# Tuning a minibinder against a glycerophosphodiester phosphodiesterase

The starting design was a 93-residue minibinder that laid its β-strands across helices and loops of a glycerophosphodiester phosphodiesterase from Sphingobacteriaceae. All structures and binding effects described here were computed, and none was measured in an experiment.

Target sequence: MKKLIGLVLFLSITVSSFAQVKIHSHNDYNQAKPLLEAYAYQIDEIEVDVFLIGDSLIVAHSKKDKNLSRTLDSMYLAPLASWTKEDVKRGVKTNYGLQLMIDVKENWDLVYPVLRKEIEKYGDLFNKATNKDGIQIVISGNRPNESTFHTYPQWLFFDGLPNVNYVKADLSRITMISDNFKNYSKWTGVGEIPVADQAKLKKTIEQAHQLKKPIRFWGAPDTVACWKQLHELGVDIINTDKVKECKAYFYYK

Starting binder: MEIYPIEFKDEDGKLVKVDLVVRGNVIRGLVEEEGEPLLELIVKKEDGTINLYRPFPGEKVKEKKYDKNLSLEELFEIIKEMLKEVLKEIKKE

The predicted pose of the binder on its target:
Amino acid sequence: MKKLIGLVLFLSITVSSFAQVKIHSHNDYNQAKPLLEAYAYQIDEIEVDVFLIGDSLIVAHSKKDKNLSRTLDSMYLAPLASWTKEDVKRGVKTNYGLQLMIDVKENWDLVYPVLRKEIEKYGDLFNKATNKDGIQIVISGNRPNESTFHTYPQWLFFDGLPNVNYVKADLSRITMISDNFKNYSKWTGVGEIPVADQAKLKKTIEQAHQLKKPIRFWGAPDTVACWKQLHELGVDIINTDKVKECKAYFYYK
Amino acid sequence: MEIYPIEFKDEDGKLVKVDLVVRGNVIRGLVEEEGEPLLELIVKKEDGTINLYRPFPGEKVKEKKYDKNLSLEELFEIIKEMLKEVLKEIKKE
């Protein structure tokens, strides 16, 4: 019993000091000021959902909620390209490494040629591999087979899954490991995450870190108590719809 | 990254807010009055300059040099004074 107290103290010390958490704006297009607020606060990751409708990539959670004027280009790509060019012109070199996660809801094989054309018309502004000021494009949702990641243009990266044996070339194309929190716990945000569930979470976190990848859990309670406990367990990226509160909790001085 | 909230009241008694996002050699903020974006603030630490622009994309409205050896607290007081002056000028329109 007394030996467990010493171990817990050790783990608390090693977790707390130098990990700066990243924030993932889940479904950013639902915010009052999509993109603008996340950019003003230099949010690390922005997620948008897309469907291919006709020849356009439409931002929506489902097809029945579509608004054809809400395109990936008009809401995200064009403004980001314009703002990045202006920042360069102003002599502002930011250490802001924005990732734009595009959650493809269906039909990757049909989406990809359209997405490629839309991205590449901006030159290297969305090519983090060749442009240090570029925005990194990350695909989640309906993705190609993991064994083919390396065959895509070097600007294209992917969300990864736990418990996949990635070949080195394909591993280099994933930016993080993500999973559904509900696969590990039914905890609803009151009190502490059950100890057995913490052990399951920590095992997956350690596996991601052995691959040298950050980890994100989606589907978790979206509360300060959850953000705190996930961070203490070693989660690198906090998934949230409450971006302003989350940045205030972690970064306000 | 660190974020420093700043607020003050303008001459009309309206609340002005900016969260100063400090990342590397740059400090950025979107200056809002009663929730409306009025100015973009960019501090370039390497140059020792505070720059104010109309919101995205916008022209430069004002630039001021500051002593690079100042503490962050001293810099923030200079920023508040500069914002008060510029907001007054903008409202004369």

On one side of the interface, the binder's first strand paired with the backbone of target Tyr251 and Lys253, while its second strand covered target Tyr41. On the other, later strands gathered around target Asp87, Arg90 and Val92, and a loop reached target Leu36 and Trp83. Each variant was built on the best design so far, called the baseline, and compared with it.

## R28Q

Binder Arg28, in the third strand, formed a salt bridge with target Asp87 while lying near the like-charged target Arg90. The binder with R28Q was predicted to be a weaker hit than the baseline, and the mutation was dropped.

Glutamine made a hydrogen bond to target Gln42, but the bridge was gone, as was one between binder Arg23 and target Asp44. A neutral hydrogen bond probably could not replace that charge pairing.

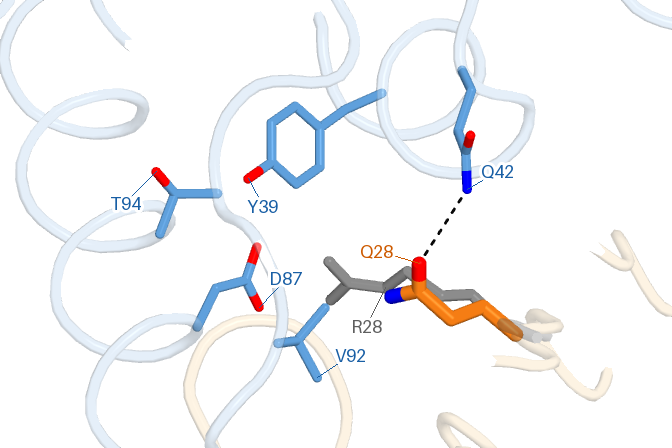
R28Q, with the old side chain in gray, the new one in orange, and target residues including Gln42 and Asp87 in blue. Throughout, dashed lines are the polar contacts of just the one model drawn; the text counts only contacts that most of the models share.

## E40Q

Binder Glu40, in the fourth strand, paired with target Arg90 but also sat near the negative target Asp87. With E40Q applied, binding was expected to persist about unchanged, so glutamate stayed.

Glutamine only grazed Arg90. Removing the charge took away an attraction and a repulsion together, and these may have cancelled.

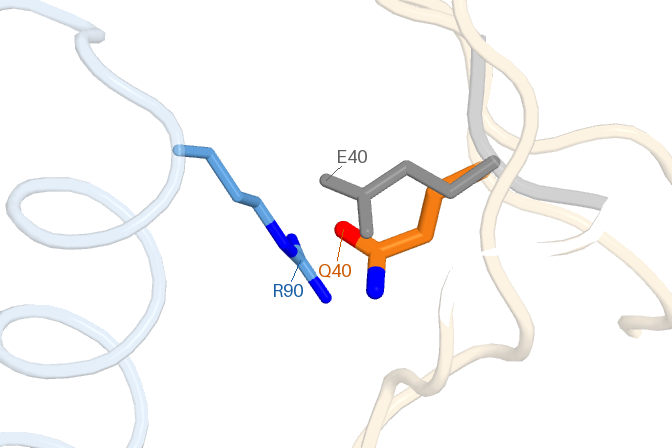
E40Q beside target Arg90.

## I3M

Binder Ile3 supplied the first strand's backbone pairing and rested its side chain against target Tyr41, Lys247, Tyr251 and Tyr252. In the model, I3M rendered the binder more potent at binding the target, and this variant became the baseline.

Methionine kept those contacts and also reached target Ala248. Its longer, unbranched chain may have fitted better among the tyrosines, although binder Arg23 and Leu30 changed contacts too.

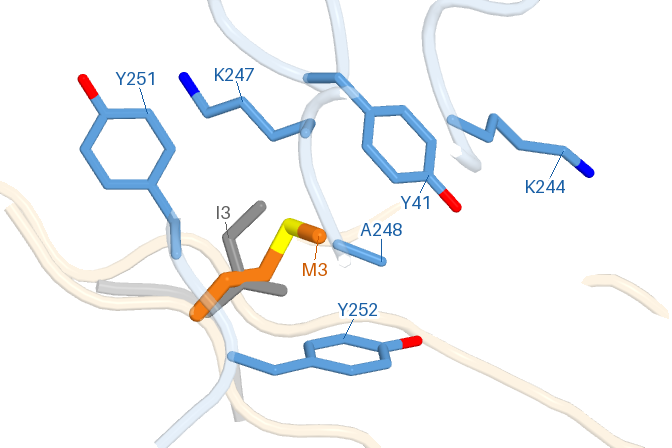
I3M among target Tyr41, Lys247, Ala248, Tyr251 and Tyr252.

## V21L

Binder Val21, in the second strand, lay against target Tyr41 and Gln42. Predicted affinity after V21L improved, and the mutation joined I3M in the baseline.

Leucine touched the same residues, so its partners alone did not explain the gain. The larger side chain may have filled the space more snugly. Elsewhere, binder Arg23 now met target Thr94, and binder Phe56 met target Tyr39.

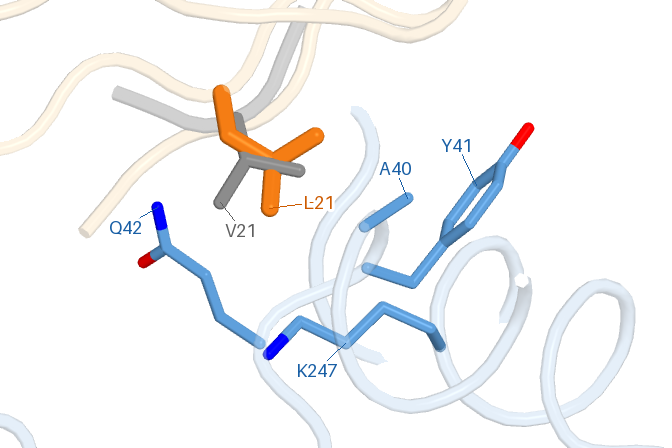
V21L with target Ala40, Tyr41, Gln42 and Lys247.

## R28Y

In the updated baseline, binder Arg28 still formed its salt bridge with target Asp87. The variant with R28Y was computed to be a weaker hit, so arginine remained.

Tyrosine leaned on target Ala40 but offered Asp87 no positive charge. As with glutamine, the new contact apparently fell short of the lost salt bridge.

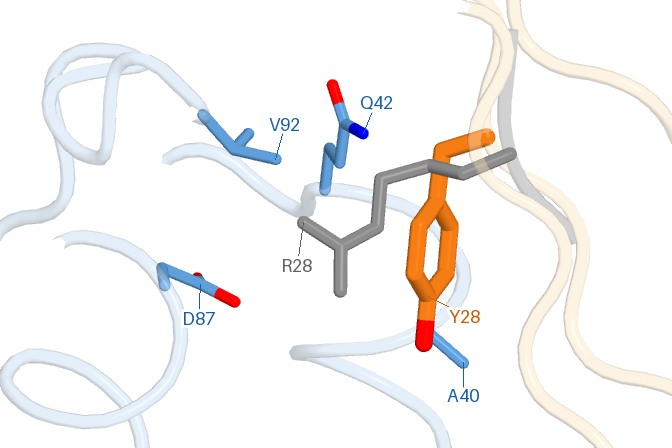
R28Y with target Ala40, Gln42, Asp87 and Val92.

## M1Y

Met1, at the binder's N-terminus, touched target Lys247 and Tyr251. When M1Y was applied, the hold on the target was predicted to weaken, and the mutation was discarded.

Tyrosine stayed against Tyr251 but traded Lys247 for target Gln42, while binder Arg23 lost its hydrogen bond to that glutamine. The bulky ring may have disturbed its neighbors.

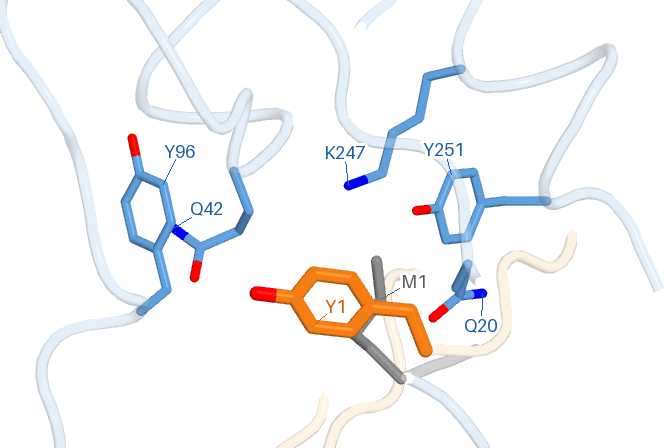
M1Y near target Gln42, Lys247 and Tyr251.

## E32L

Binder Glu32, in the third strand, formed a salt bridge with target Lys244, close to the negative target Glu37. E32L left the binder less potent in modelled binding and was not kept.

Leucine made only glancing contact with target Leu36. The bridge had probably been worth more than the repulsion cost, and the hydrophobic replacement found little surface to bury.

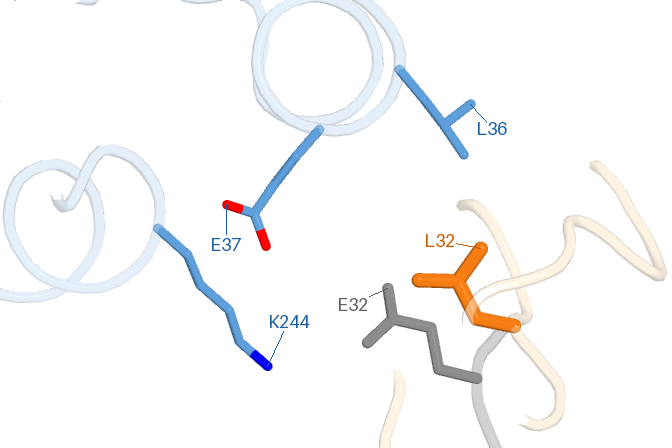
E32L with target Leu36, Glu37 and Lys244.

## Y53R

Binder Tyr53, in the fifth strand, rested against target Arg90. Computed affinity after Y53R was essentially unchanged, and the baseline stood.

The new arginine also lay against Arg90 despite their shared charge, though the backbone of binder Gly58 lost its hydrogen bond to that residue. Arginines can stack on one another, which might explain the tolerance.

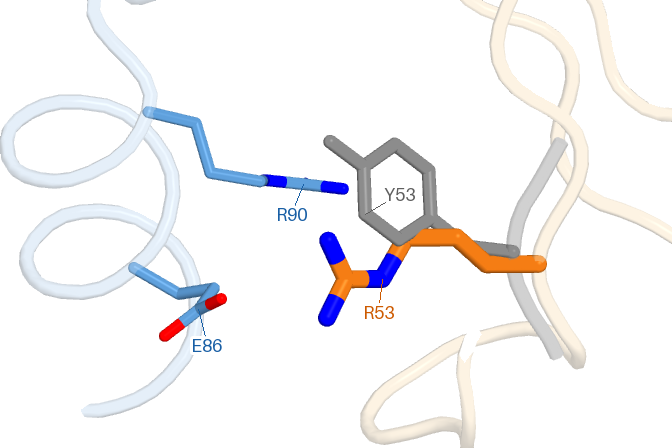
Y53R near target Glu86 and Arg90.

## I42V

Binder Ile42, in the fourth strand, made a hydrophobic contact with target Val92. The binder with I42V was modelled as a hit comparable to the baseline, so isoleucine was retained.

Valine still reached Val92, suggesting that isoleucine's extra carbon contributed little.

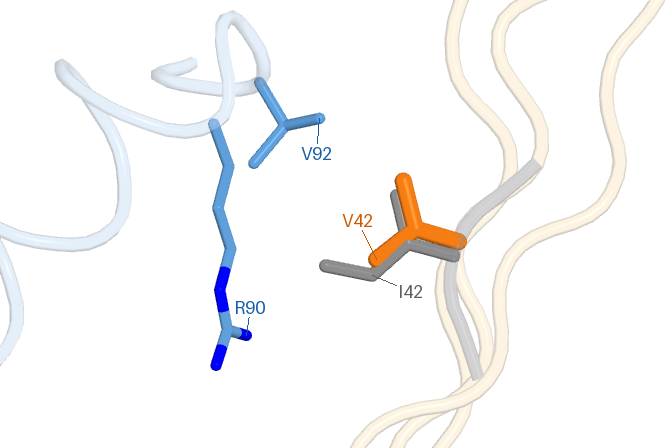
I42V beside target Arg90 and Val92.

## F56M

From a binder loop, Phe56 nestled against target Leu36, Tyr39, Ala40 and Trp83. With F56M in place, binding was expected to hold roughly steady, and the mutation was not adopted.

Methionine lost Ala40 but kept the rest, and binder Pro57 gained contact with Trp83. A flexible hydrophobic chain seemed able to stand in for the ring.

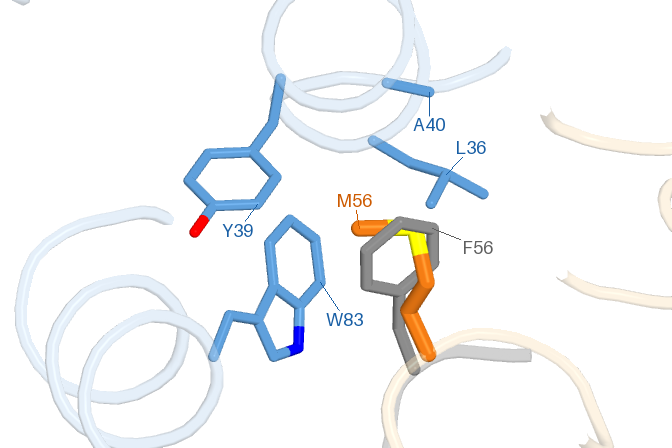
F56M among target Leu36, Tyr39, Ala40 and Trp83.

## D19Q

Binder Asp19, in the second strand, sat against target Tyr41 and Tyr252 and hydrogen-bonded to each. D19Q was predicted to make binding less potent, so aspartate stayed.

Glutamine still touched these tyrosines and bonded to Tyr252, but the bond to Tyr41 disappeared. The longer chain probably placed its polar tip less well.

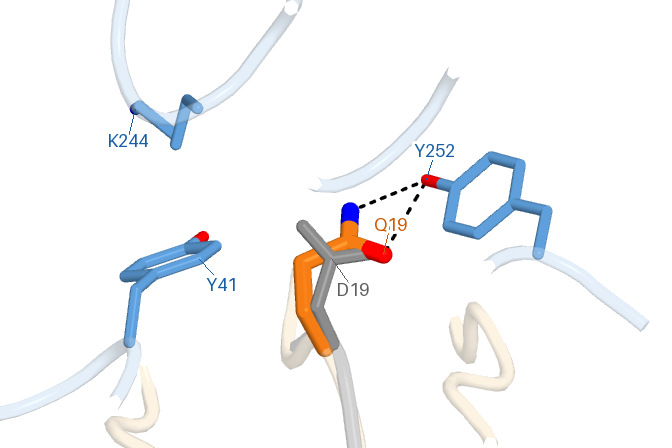
D19Q with target Tyr41, Lys244 and Tyr252.

## D19W

The next mutation replaced the same tyrosine-bridging Asp19 with a large aromatic residue. Modelled affinity after D19W remained about the same, leaving the baseline in place.

The variant had a backbone-mediated hydrogen bond between binder Trp19 and target Tyr41, and the ring spread over target Tyr41, Lys244, Ala248 and Tyr252. This broader contact may have offset the losses at Tyr252, which no longer had its hydrogen bond to this position or its contact with binder Met3.

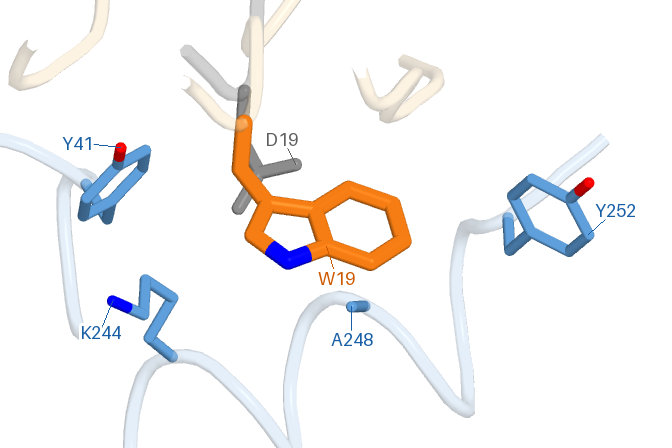
D19W with target Tyr41, Lys244, Ala248 and Tyr252.

## E2D

Binder Glu2, in the first strand, lay alongside target Lys253. The variant with E2D came out as a comparable hit in the predictions and was not carried forward.

Aspartate preserved the contact and the negative charge, so side-chain length seemed to matter little here.

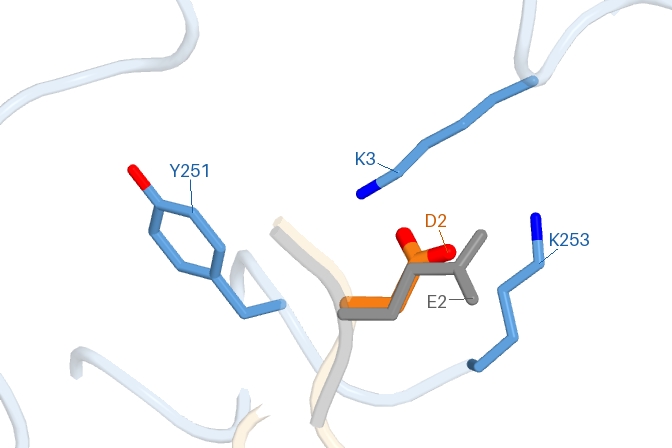
E2D near target Tyr251 and Lys253.

## D19E

This mutation lengthened binder Asp19, the hydrogen-bonding partner of target Tyr41 and Tyr252, without altering its charge. When D19E was applied, binding was computed to weaken, and the baseline was kept.

Like glutamine, glutamate bonded to Tyr252 but not to Tyr41. Charge alone therefore seemed insufficient. Aspartate and tryptophan, which fared better, each had some form of hydrogen bond with Tyr41.

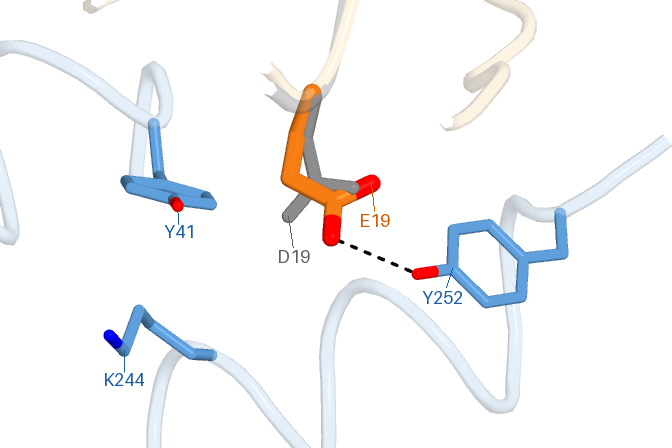
D19E with target Tyr41, Lys244 and Tyr252.

## F56Y

Here a hydroxyl was added to binder Phe56, the ring touching target Leu36, Tyr39, Ala40 and Trp83. F56Y left the binder about equally potent in predicted binding, and phenylalanine remained.

Tyrosine retained only Leu36 and Trp83. Every residue tried at this position touched that pair, which suggested that they were the contacts that mattered.

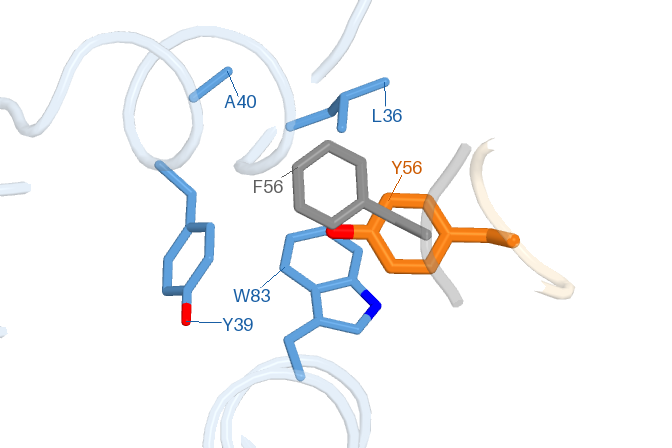
F56Y among target Leu36, Tyr39, Ala40 and Trp83.

## E40D

This mutation shortened binder Glu40, which was paired with target Arg90 near target Asp87. Expected affinity after E40D was about unchanged, and the mutation was left out.

Aspartate reproduced the salt bridge and the nearby repulsion, so the balance between them probably shifted little.

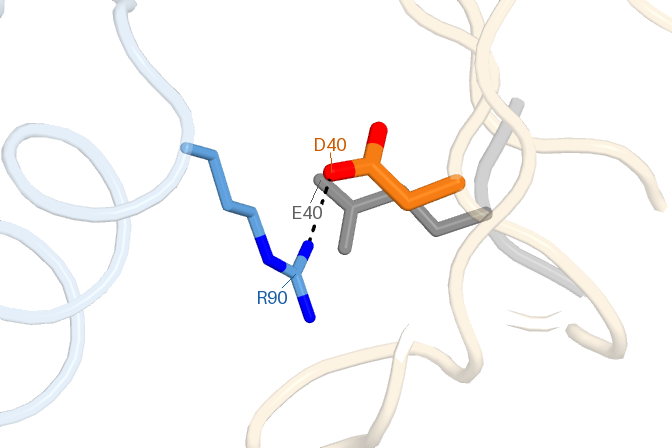
E40D beside target Arg90.

## The final design: I3M+V21L

The best design carried I3M+V21L. It was predicted to bind far better than the starting design, and its interface was modelled with confidence.

Final binder: MEMYPIEFKDEDGKLVKVDLLVRGNVIRGLVEEEGEPLLELIVKKEDGTINLYRPFPGEKVKEKKYDKNLSLEELFEIIKEMLKEVLKEIKKE

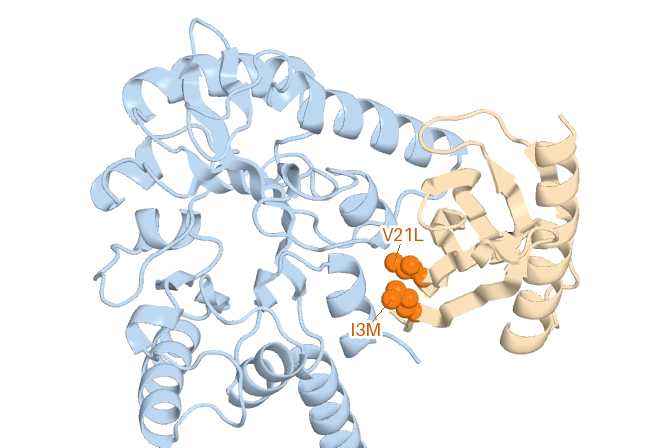
The final complex, with the target in pale blue, the binder in pale orange, and the I3M+V21L side chains as orange spheres.

## What this target wants from a binder

The predictions favored close hydrophobic contact around target Tyr41, Tyr251 and Tyr252. Methionine at binder position 3 and leucine at 21 each outperformed a shorter, β-branched residue while the first strand kept its backbone pairing. Nearby, position 1 did better with methionine than with tyrosine. Position 19 favored a hydrogen bond with target Tyr41, made with either compact aspartate or broadly contacting tryptophan, and the models argued against glutamine or glutamate there.

The predictions also favored keeping the salt bridges from binder Arg28 to target Asp87 and from binder Glu32 to target Lys244. Every uncharged replacement tried at those positions lowered computed affinity, so a nearby like charge was a poor reason to give up either bridge.

There was more freedom elsewhere. Binder position 56 accepted methionine or an aromatic ring against target Leu36 and Trp83, and position 42 accepted a smaller hydrophobic residue against target Val92. The mutations tried at binder positions 2, 40 and 53 made little difference to predicted binding.